# Worked Problems: Antibody Variants Against a Cupin Domain-Containing Protein

The target is a cupin domain-containing protein from Ideonella sp.

Target sequence: MSQATPAVIRFDPAPAAAPEIDHPRPERREVGDPERRTWVLYDNAAEGLATGIWECDPGQWKIEFGPREHEYFIVLDGLCRVHDAAGRVESFGPGQAVFLPPNFKGSFEVVERMRKHFVIVER

Starting antibody, VH and VL, each numbered sequentially from its first residue: VH: EVQLVESGGGLVQPGGSLRLSCAASGFAWIITQLDWVRQAPGKGLEWVADVDPRRLKTIYNQRFKGRFTLSVDRSKNTLYLQMNSLRAEDTAVYYCARAHYDSSAFNYWGQGTLVTVSS VL: DIQMTQSPSSLSASVGDRVTITCKASQDIEKYLAWYQQKPGKAPKLLIYSASKLQTGVPSRFSGSGSGTDFTLTISSLQPEDFATYYCQQDYSRSLTFGQGTKVEIK

In silico complex, binder last:
């Protein structure tokens, strides 16, 4: 009677692992040169699913989602804005959730250094 | 652990074709850019092409004039380089390299696969 | 394409020497520059990214500096394992380009 069971993965507010760090590329950068910090806590490439913790310093850059790309995130701290192709702007603060659909084209703005928990699916 | 293993190199005659493979493992695909970089014997490094496997967006070094094509099988984390109309100057070790998505630098490299183009 | 020019092409040095290698870009690349070490028969190894940030696991005797068009890699006290060829690389725009390399040889 010996069974290994799958364990849940905690989204630890202070992850022990170092994050992977990047910046928006110059051609997509609109405001600042923000450092982005990513902790991928679960990744299943075959199913096109990943989830984790993300932090970003203030800045703004263009984003364009693919035809099969989906993102859900919830803001834990800070403030962001999502700009769409029609010029509409939505703001999101702590406790507010966002879904970015396939083919979304616009900009992501970090107004105050923020943290989000994300789930990305690309089938 | 991140691993990149190239295969498919060998001897080919000028005008021939060859497909290289890069089997990749141990990284999160959503934060990864995969590249081919080559090095001719005794020469420096030359960037060939890359792909963002999340969005399947490919960018090529224009020096190759459409002779090389990237593709990716995300379910197997495998990057391919199809090389056509090969020339003697394409003789090189071909490296698969990984950069963090939007990062500037290749933090993981395979050991390379040798392509020799000669009569 | 952005041309990357390294100086010198080669140098001879002794263990314990301070070694400086420079890299010039043909246009402003801000801080989007990386440095690599390559030993014969081996793949390149990342040393420095974003001009001055040390890659995890790289000894602190390596340092990078510069921004814009002029960049420097410094080895503060050369060790026997540091005899290799060093390349700079810009990641400001595609096509990505490398310097021609600097071979550091034992004196």
């Amino acid at each position: 009677m010996s069974q290994a069971t799958p364990a849940v993965i905690r989204f630890d507010p202070a992850p022990a692992a170092a994050p992977e760090i990047d910046h928006p590329r110059p051609e997509r950068r609109e405001v600042g040169d923000p450092e982005r910090r990513t902790w991928v806590l679960y990744d299943n490439a075959a199913e096109g699913l990943a989830t984790g913790i993300w932090e970003c310093d203030p800045g703004q850059w263009k984003i364009e989602f693919g035809p099969r790309e989906h993102e859900y995130f919830i803001v834990l701290d800070g403030l962001c804005r999502v700009h769409d192709a029609a010029g509409r702007v939505e703001s999101f603060g702590p406790g507010q959730a966002v879904f970015l659909p396939p083919n979304f084209k616009g900009s992501f703005e970090v107004v105050e250094r923020m943290r989000k928990h994300f789930v990305i699916v690309e089938r | 652990e991140v691993q990149l293993v190239e295969s498919g190199g060998g001897l080919v005659q000028p005008g021939g074709s060859l497909r290289l493979s890069c089997a990749a493992s141990g990284f999160a695909w959503i934060i990864t850019q995969l590249d081919w970089v080559r090095q001719a014997p005794g020469k420096g490094l030359e960037w060939v092409a890359d792909v963002d496997p999340r969005r399947l967006k490919t960018i090529y070094n224009q020096r190759f004039k459409g002779r090389f094509t990237l593709s990716v099988d995300r379910s197997k984390n495998t990057l391919y380089l199809q090389m056509n109309s090969l020339r003697a100057e394409d003789t090189a070790v071909y490296y698969c390299a990984r950069a963090h998505y939007d990062s500037s630098a290749f933090n993981y490299w395979g050991q390379g696969t040798l392509v020799t183009v000669s009569s | 394409d952005i041309q990357m020019t390294q100086s010198p092409s080669s140098l001879s040095a002794s263990v314990g020497d301070r070694v400086t290698i420079t890299c010039k870009a043909s246009q402003d690349i801000e801080k989007y520059l990386a440095w690599y070490q390559q030993k014969p028969g081996k793949a390149p190894k990342l040393l420095i990214y974003s001009a001055s940030k040390l890659q995890t696991g790289v000894p602190s005797r390596f340092s990078g500096s510069g921004s814009g068009t002029d960049f420097t890699l410094t080895i503060s006290s050369l060790q026997p394992e540091d005899f290799a060829t060093y390349y700079c690389q810009q990641d400001y725009s595609r096509s990505l380009t490398f310097g021609q390399g600097t071979k550091v040889e034992i004196k």

Every structure and every change in binding described here comes from computer prediction; nothing has been tested at the bench.

1. Problem: The starting design is the first incumbent. Can I order Y32D, in CDR-L1 of VL, without worrying about losing binding? Solution: No, binding likely drops, and by a large margin. In the incumbent, VL Tyr32 packs against target Pro26 and hydrogen-bonds to target Arg29 and Asp33. With Asp32 the model settles on no reliable placement, so no new contacts can be read. A likely reason is that Asp lacks the aromatic ring that covers Pro26. The incumbent stays.

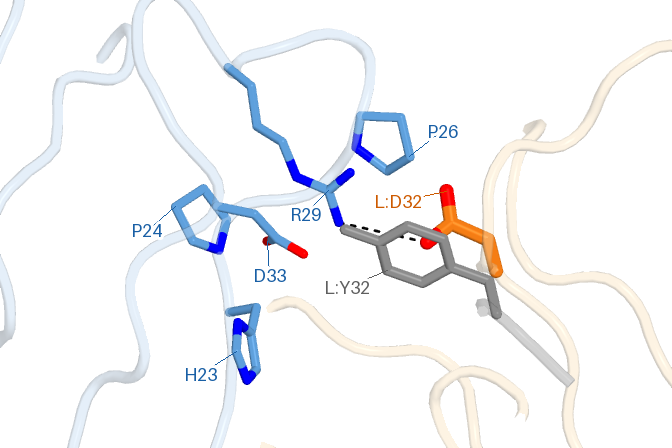
Close-up of Y32D in VL, with the old side chain gray, the new one orange and target residues, including Pro26, Arg29 and Asp33, blue. These views use one predicted model apiece and draw its polar contacts as dashes; a bond that most other predictions lack is treated as absent in the text.

2. Problem: Would D102S, in CDR-H3 of VH, hurt how this binder sticks to the target? Solution: No, likely no real effect. Asp102 packs on target Arg25 and forms salt bridges with target Arg28 and Arg36. Ser102 gives up those salt bridges but hydrogen-bonds to target Asp22 and to the backbone of target His23, while packing on Asp22 and Arg25. The new polar contacts may roughly offset the lost charge pairing. A tie changes nothing, so Asp102 remains.

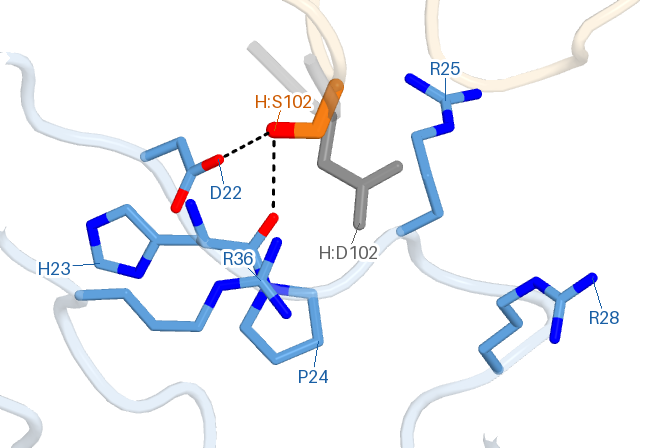
Close-up of D102S in VH, with target residues Asp22, His23, Arg25, Arg28 and Arg36.

3. Problem: I'd be very thankful if you could tell me whether the D102E variant, at the same VH position, loses or gains affinity relative to the incumbent. Solution: It is predicted to lose affinity, and heavily. Asp102 has the contacts just described, with Arg25, Arg28 and Arg36 of the target. Glu102 keeps the negative charge on a longer side chain, yet the model finds no dependable pose for the complex. Charge alone therefore cannot account for the drop; the extra length is a suspect, but no contacts exist to confirm it. The incumbent is unchanged.

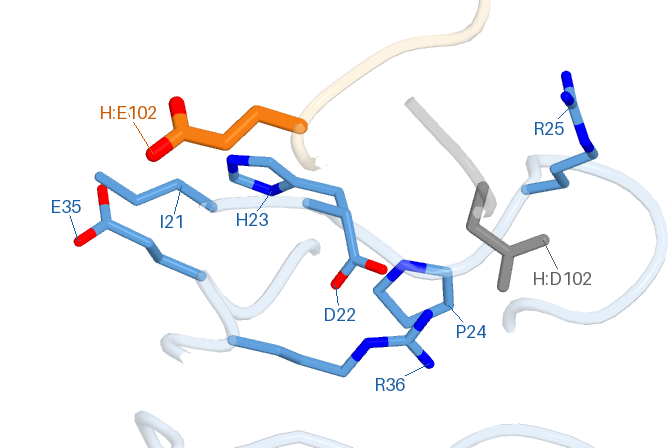
Close-up of D102E in VH, laid onto the earlier design's pose, with target residues including Asp22, His23, Arg25 and Arg36.

4. Problem: Can I order D102Y, again in CDR-H3 of VH, without worrying about losing binding? Solution: No, a large drop is predicted. Tyr102 replaces a small acid with a bulky, neutral ring, and the salt bridges to target Arg28 and Arg36 have no charged partner left on this side chain. The model offers no trustworthy pose. Since Ser102 is also neutral and roughly holds level, bulk seems a likelier problem than lost charge. Asp102 stays.

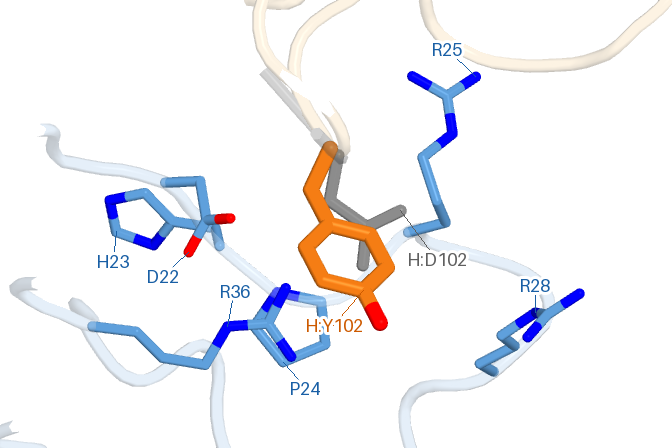
Close-up of D102Y in VH, with target residues Asp22, Arg25, Arg28 and Arg36.

5. Problem: Would W29L, in CDR-H1 of VH, hurt how this binder sticks to the target? Solution: Yes, it's predicted to hurt badly. Trp29 hydrogen-bonds to target Asp43 and packs on target Ala45 and Gly48. Leu29 is still greasy, but it is smaller and cannot make a side-chain hydrogen bond; the model no longer places the complex with any certainty. Losing the broad ring and its polar group together may explain the fall. Trp29 is kept.

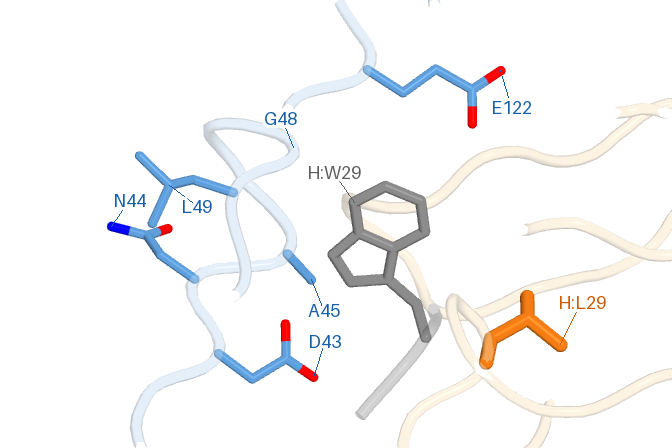
Close-up of W29L in VH, with target residues Asp43, Ala45 and Gly48.

6. Problem: I'd be very thankful if you could tell me whether the W29R variant, at that same CDR-H1 position in VH, loses or gains affinity relative to the incumbent. Solution: It loses affinity, with a large predicted drop. Arg29 could in principle pair with target Asp43, but no reliable pose shows it doing so. What Leu and Arg both lack is Trp's aromatic ring, which in the incumbent lies against target Ala45 and Gly48, so the ring is the likelier asset here. The incumbent keeps Trp29.

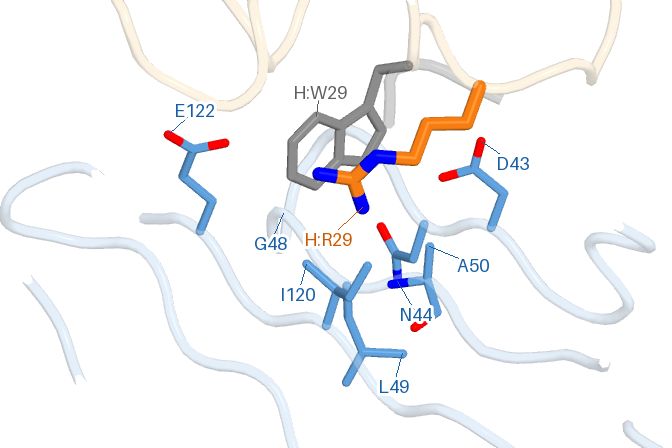
Close-up of W29R in VH, with target residues Asp43, Gly48, Leu49, Ala50 and Glu122.

7. Problem: Can I order Y101E, in CDR-H3 of VH, without worrying about losing binding? Solution: No, binding likely drops sharply. Tyr101 only grazes target Asp22, Arg28 and Arg36, so there is little direct contact to lose. Glu101 brings a negative charge into a mixed neighborhood of one acid and two bases, and the model cannot settle the complex. The contacts do not explain so large a fall. Tyr101 stays for now.

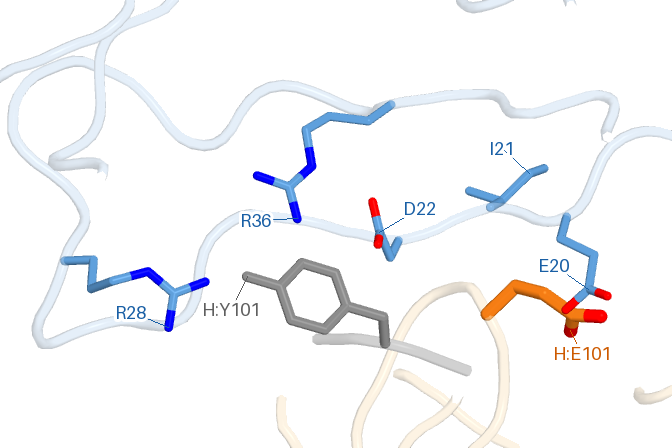
Close-up of Y101E in VH, laid onto the earlier design's pose, with target residues Glu20, Asp22, Arg28 and Arg36.

8. Problem: Would H100F, in CDR-H3 of VH, hurt how this binder sticks to the target? Solution: No, it should help, actually, and by a large margin. His100 packs on target Glu20 and hydrogen-bonds to it. Phe100 loses that hydrogen bond but packs on target Glu20, Asp22 and Thr38. Elsewhere in VH, Ile30 gains packing on target Gly48 and Leu49, and Arg54 on Glu122, while Ile31 lets go of Glu20 and Arg55 stops packing on Glu69. The larger ring's wider coverage probably outweighs one lost hydrogen bond. H100F is carried forward as the new incumbent.

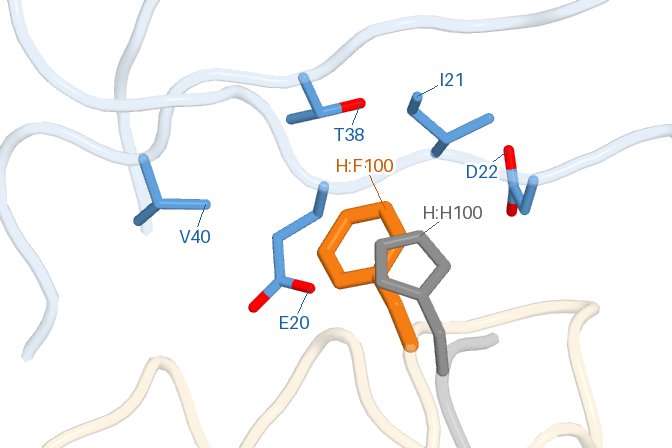
Close-up of H100F in VH, with target residues Glu20, Asp22, Thr38 and Val40.

9. Problem: I'd be very thankful if you could tell me whether the variant pairing I31L, in CDR-H1 of VH, with Y101G, in CDR-H3 of VH, loses or gains affinity relative to the incumbent. Solution: It gains affinity, a plain predicted improvement. Ile31 packs on target Val40; Leu31 packs on target Ala50 and Phe118 instead. Tyr101 merely skims target Asp22 and Arg36, and Gly101 keeps only a faint touch on Asp22. VH Phe100 trades Asp22 for Val40, and the backbone of VH Ala28 hydrogen-bonds to target Asp43. The two substitutions arrive together, so neither can claim the credit. Both join the incumbent.

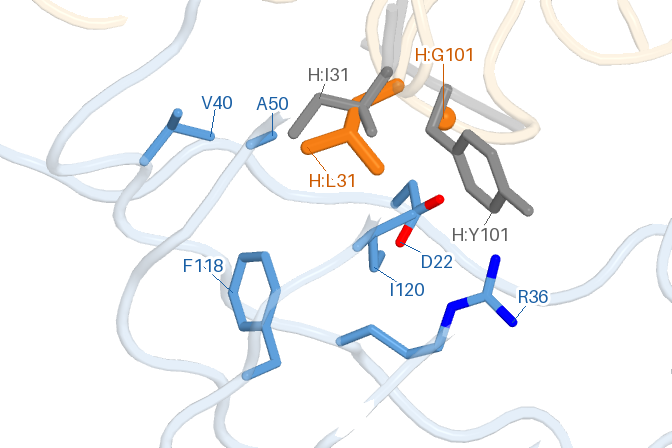
Close-up of I31L and Y101G in VH, with target residues Asp22, Arg36, Val40, Ala50 and Phe118.

10. Problem: Can I order R98N, in CDR-H3 of VH, without worrying about losing binding? Solution: No, binding likely drops, plainly though not drastically. Arg98 forms a salt bridge with target Glu20, whereas Asn98 holds no lasting contact with the target. Also gone are VH Asn107's hydrogen bond to Glu20, the Ala28 backbone hydrogen bond to Asp43 and VL Tyr49's packing on target Ile21. Asn is neutral, so it cannot replace the charge pairing, a probable part of the loss. Arg98 is retained.

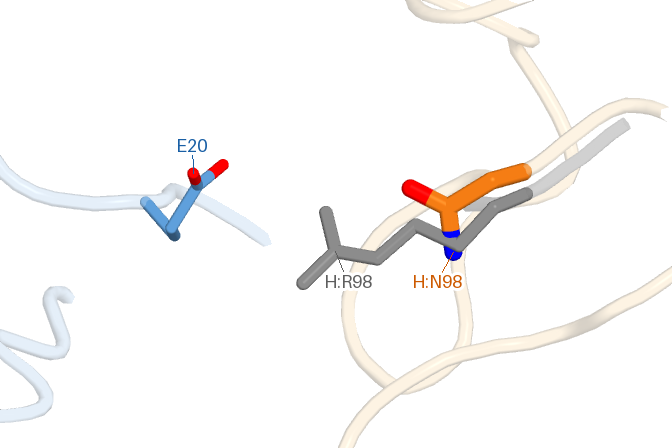
Close-up of R98N in VH, with target residue Glu20.

11. Problem: Would E30Y and Y32F, made together in CDR-L1 of VL, hurt how this binder sticks to the target? Solution: Yes, a plain loss is predicted. Glu30 forms a salt bridge with target Arg29, though it also sits near the like charge of target Asp33; Tyr30 only brushes Arg29. Tyr32 hydrogen-bonds to Arg29, Asp33 and the backbone of target Pro24, and packs on Pro26. Phe32 keeps the Pro26 packing but, without a hydroxyl, none of those hydrogen bonds. Lost polar contacts probably matter, but the pair cannot be split into separate effects. Neither substitution is adopted.

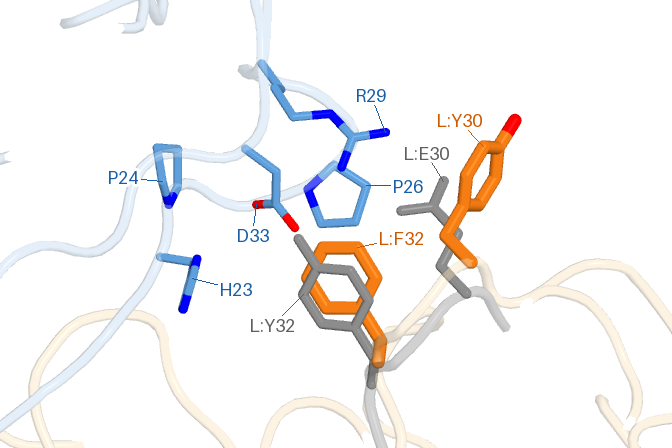
Close-up of E30Y and Y32F in VL, with target residues Pro24, Pro26, Arg29 and Asp33.

12. Problem: I'd be very thankful if you could tell me whether the Y92I variant, in CDR-L3 of VL, loses or gains affinity relative to the incumbent. Solution: Neither gain nor loss is expected. Tyr92 packs on target Pro26, and its backbone hydrogen-bonds to target Arg25. Ile92 does both as well, and VH Phe100 regains packing on target Asp22. A nonpolar side chain is apparently enough against Pro26 here. The incumbent keeps Tyr92.

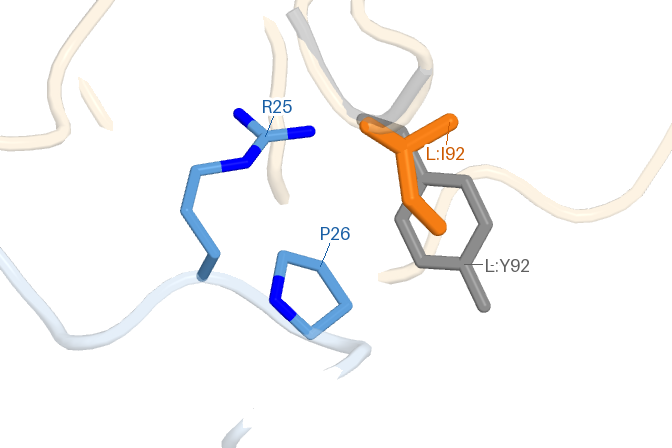
Close-up of Y92I in VL, with target residues Arg25 and Pro26.

13. Problem: Can I order T32S, in CDR-H1 of VH, without worrying about losing binding? Solution: Yes, binding should improve, by a plain step. Neither Thr32 nor Ser32 has a steady contact with the target. Around them, VH Phe100 packs on target Asp22 rather than Val40, while the Ala28 backbone hydrogen bond to Asp43 and Arg55's hydrogen bond to the backbone of target Glu64 disappear. These changes do not explain the gain. T32S is nonetheless carried forward into the incumbent.

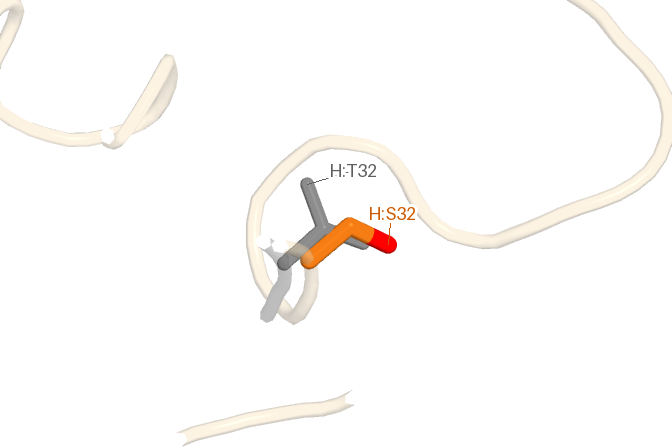
Close-up of T32S in VH, where no target residue is close enough to be drawn.

14. Problem: Would R55N, in CDR-H2 of VH, hurt how this binder sticks to the target? Solution: No, likely no real effect. Arg55 forms a salt bridge with target Glu69; Asn55 makes only a passing touch on target Glu122. Neighboring Arg54 also stops packing on Glu69 and Ile120, but its own salt bridge with Glu69 persists. That remaining positive charge may cushion the loss. With no predicted advantage, Asn55 is not taken up.

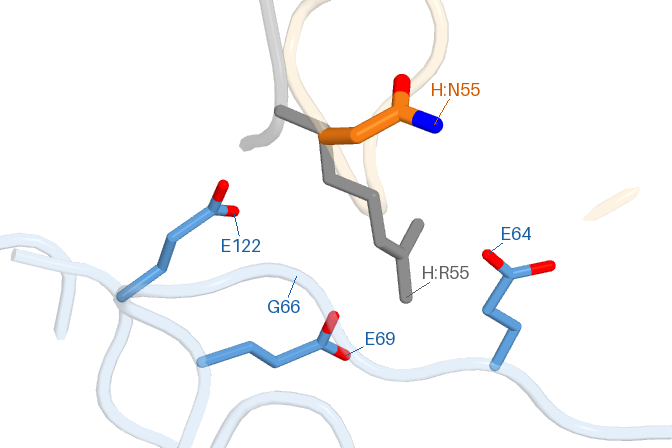
Close-up of R55N in VH, with target residues Glu64, Glu69 and Glu122.

15. Problem: I'd be very thankful if you could tell me whether the D91N variant, in CDR-L3 of VL, loses or gains affinity relative to the incumbent. Solution: Neither gain nor loss is predicted. The backbone of Asp91 hydrogen-bonds to target Arg25, and so does the backbone of Asn91. VL Tyr32 loses its hydrogen bond to the backbone of target Pro24, with no visible penalty. Because residue 91 works through its backbone, removing the side chain's charge plausibly matters little. Asp91 stays.

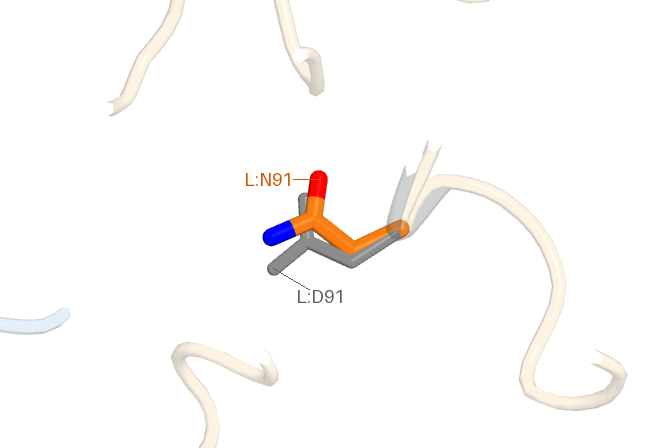
Close-up of D91N in VL, where no target residue is close enough to be drawn.

16. Problem: Can I order F100V, in CDR-H3 of VH, without worrying about losing binding? Solution: No, binding likely drops, and steeply. Phe100 packs on target Glu20, Asp22 and Thr38; Val100 reaches only Glu20. VH Leu31 also loses target Ala50, and VL Tyr32 loses its hydrogen bond to the backbone of Pro24. Val is nonpolar too, so greasiness alone seems insufficient; the size of the aromatic ring probably counts. Phe100 stays.

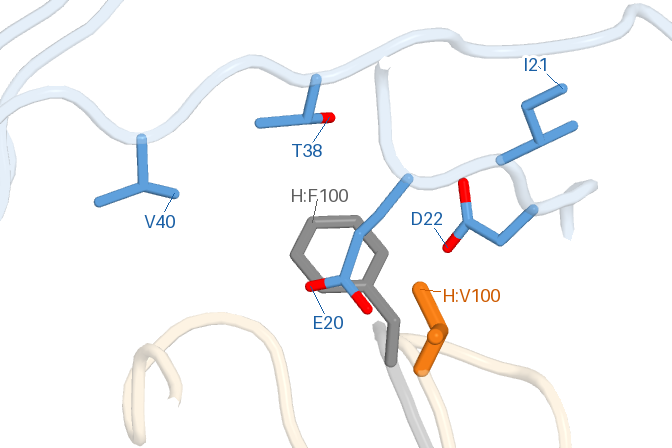
Close-up of F100V in VH, with target residues Glu20, Asp22, Thr38 and Val40.

17. Problem: Would D102E, in CDR-H3 of VH, hurt how this binder sticks to the target now that the incumbent has changed around it? Solution: No, likely no real effect. Asp102 and Glu102 both form salt bridges with target Arg28 and Arg36, pack on Arg25 and make a backbone hydrogen bond to Asp22, despite the like charge there. Only VL Arg94's packing on Arg25 is lost. The shared negative charge fits this even result. The same substitution is predicted to fail badly in the starting design, so its effect depends on the surrounding sequence, though which later change matters is unknown. Asp102 remains.

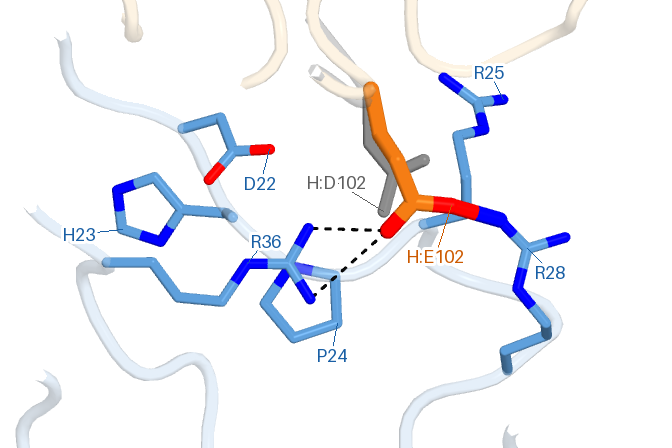
Close-up of D102E in VH, with target residues Asp22, Arg25, Arg28 and Arg36.

The best design overall is the incumbent set by T32S, which differs from the start by H100F, I31L, Y101G and T32S, all in VH. It is predicted to bind far better than the starting antibody.

Final antibody, VH and VL: VH: EVQLVESGGGLVQPGGSLRLSCAASGFAWILSQLDWVRQAPGKGLEWVADVDPRRLKTIYNQRFKGRFTLSVDRSKNTLYLQMNSLRAEDTAVYYCARAFGDSSAFNYWGQGTLVTVSS VL: DIQMTQSPSSLSASVGDRVTITCKASQDIEKYLAWYQQKPGKAPKLLIYSASKLQTGVPSRFSGSGSGTDFTLTISSLQPEDFATYYCQQDYSRSLTFGQGTKVEIK

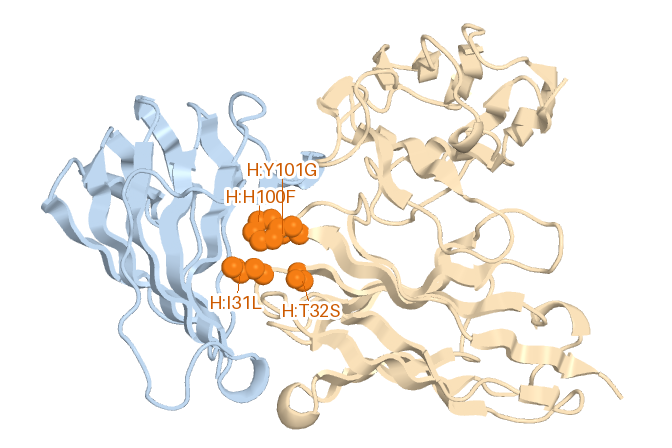
The whole final complex, with the target pale blue, the binder pale orange and the side chains that differ from the start shown as orange spheres.

What does this target want from a binder? The predictions favor a large aromatic side chain at VH 100, lying across target Glu20, Asp22 and Thr38: Phe does better than His and much better than Val. They favor Trp at VH 29, where both Leu and Arg fare far worse, and a positive charge at VH 98 to meet Glu20. At VL 32, Tyr offers both a ring for Pro26 and hydrogen bonds to Arg29 and Asp33. Asp there is predicted to be very costly; Phe is tried only alongside E30Y, so its own cost is unclear.

At VH 102, a small or acidic residue suits the arginines at 25, 28 and 36. Ser holds level in the starting design and Glu does so in the last incumbent, but Glu fails in the starting design and bulky Tyr does too, so this position calls for caution. VH 55, VL 91 and VL 92 appear tolerant of the single changes tried. At VH 101, Glu is best avoided, while Gly is acceptable alongside I31L, with their separate shares unknown. Ser at VH 32 is favored for reasons the contacts do not reveal.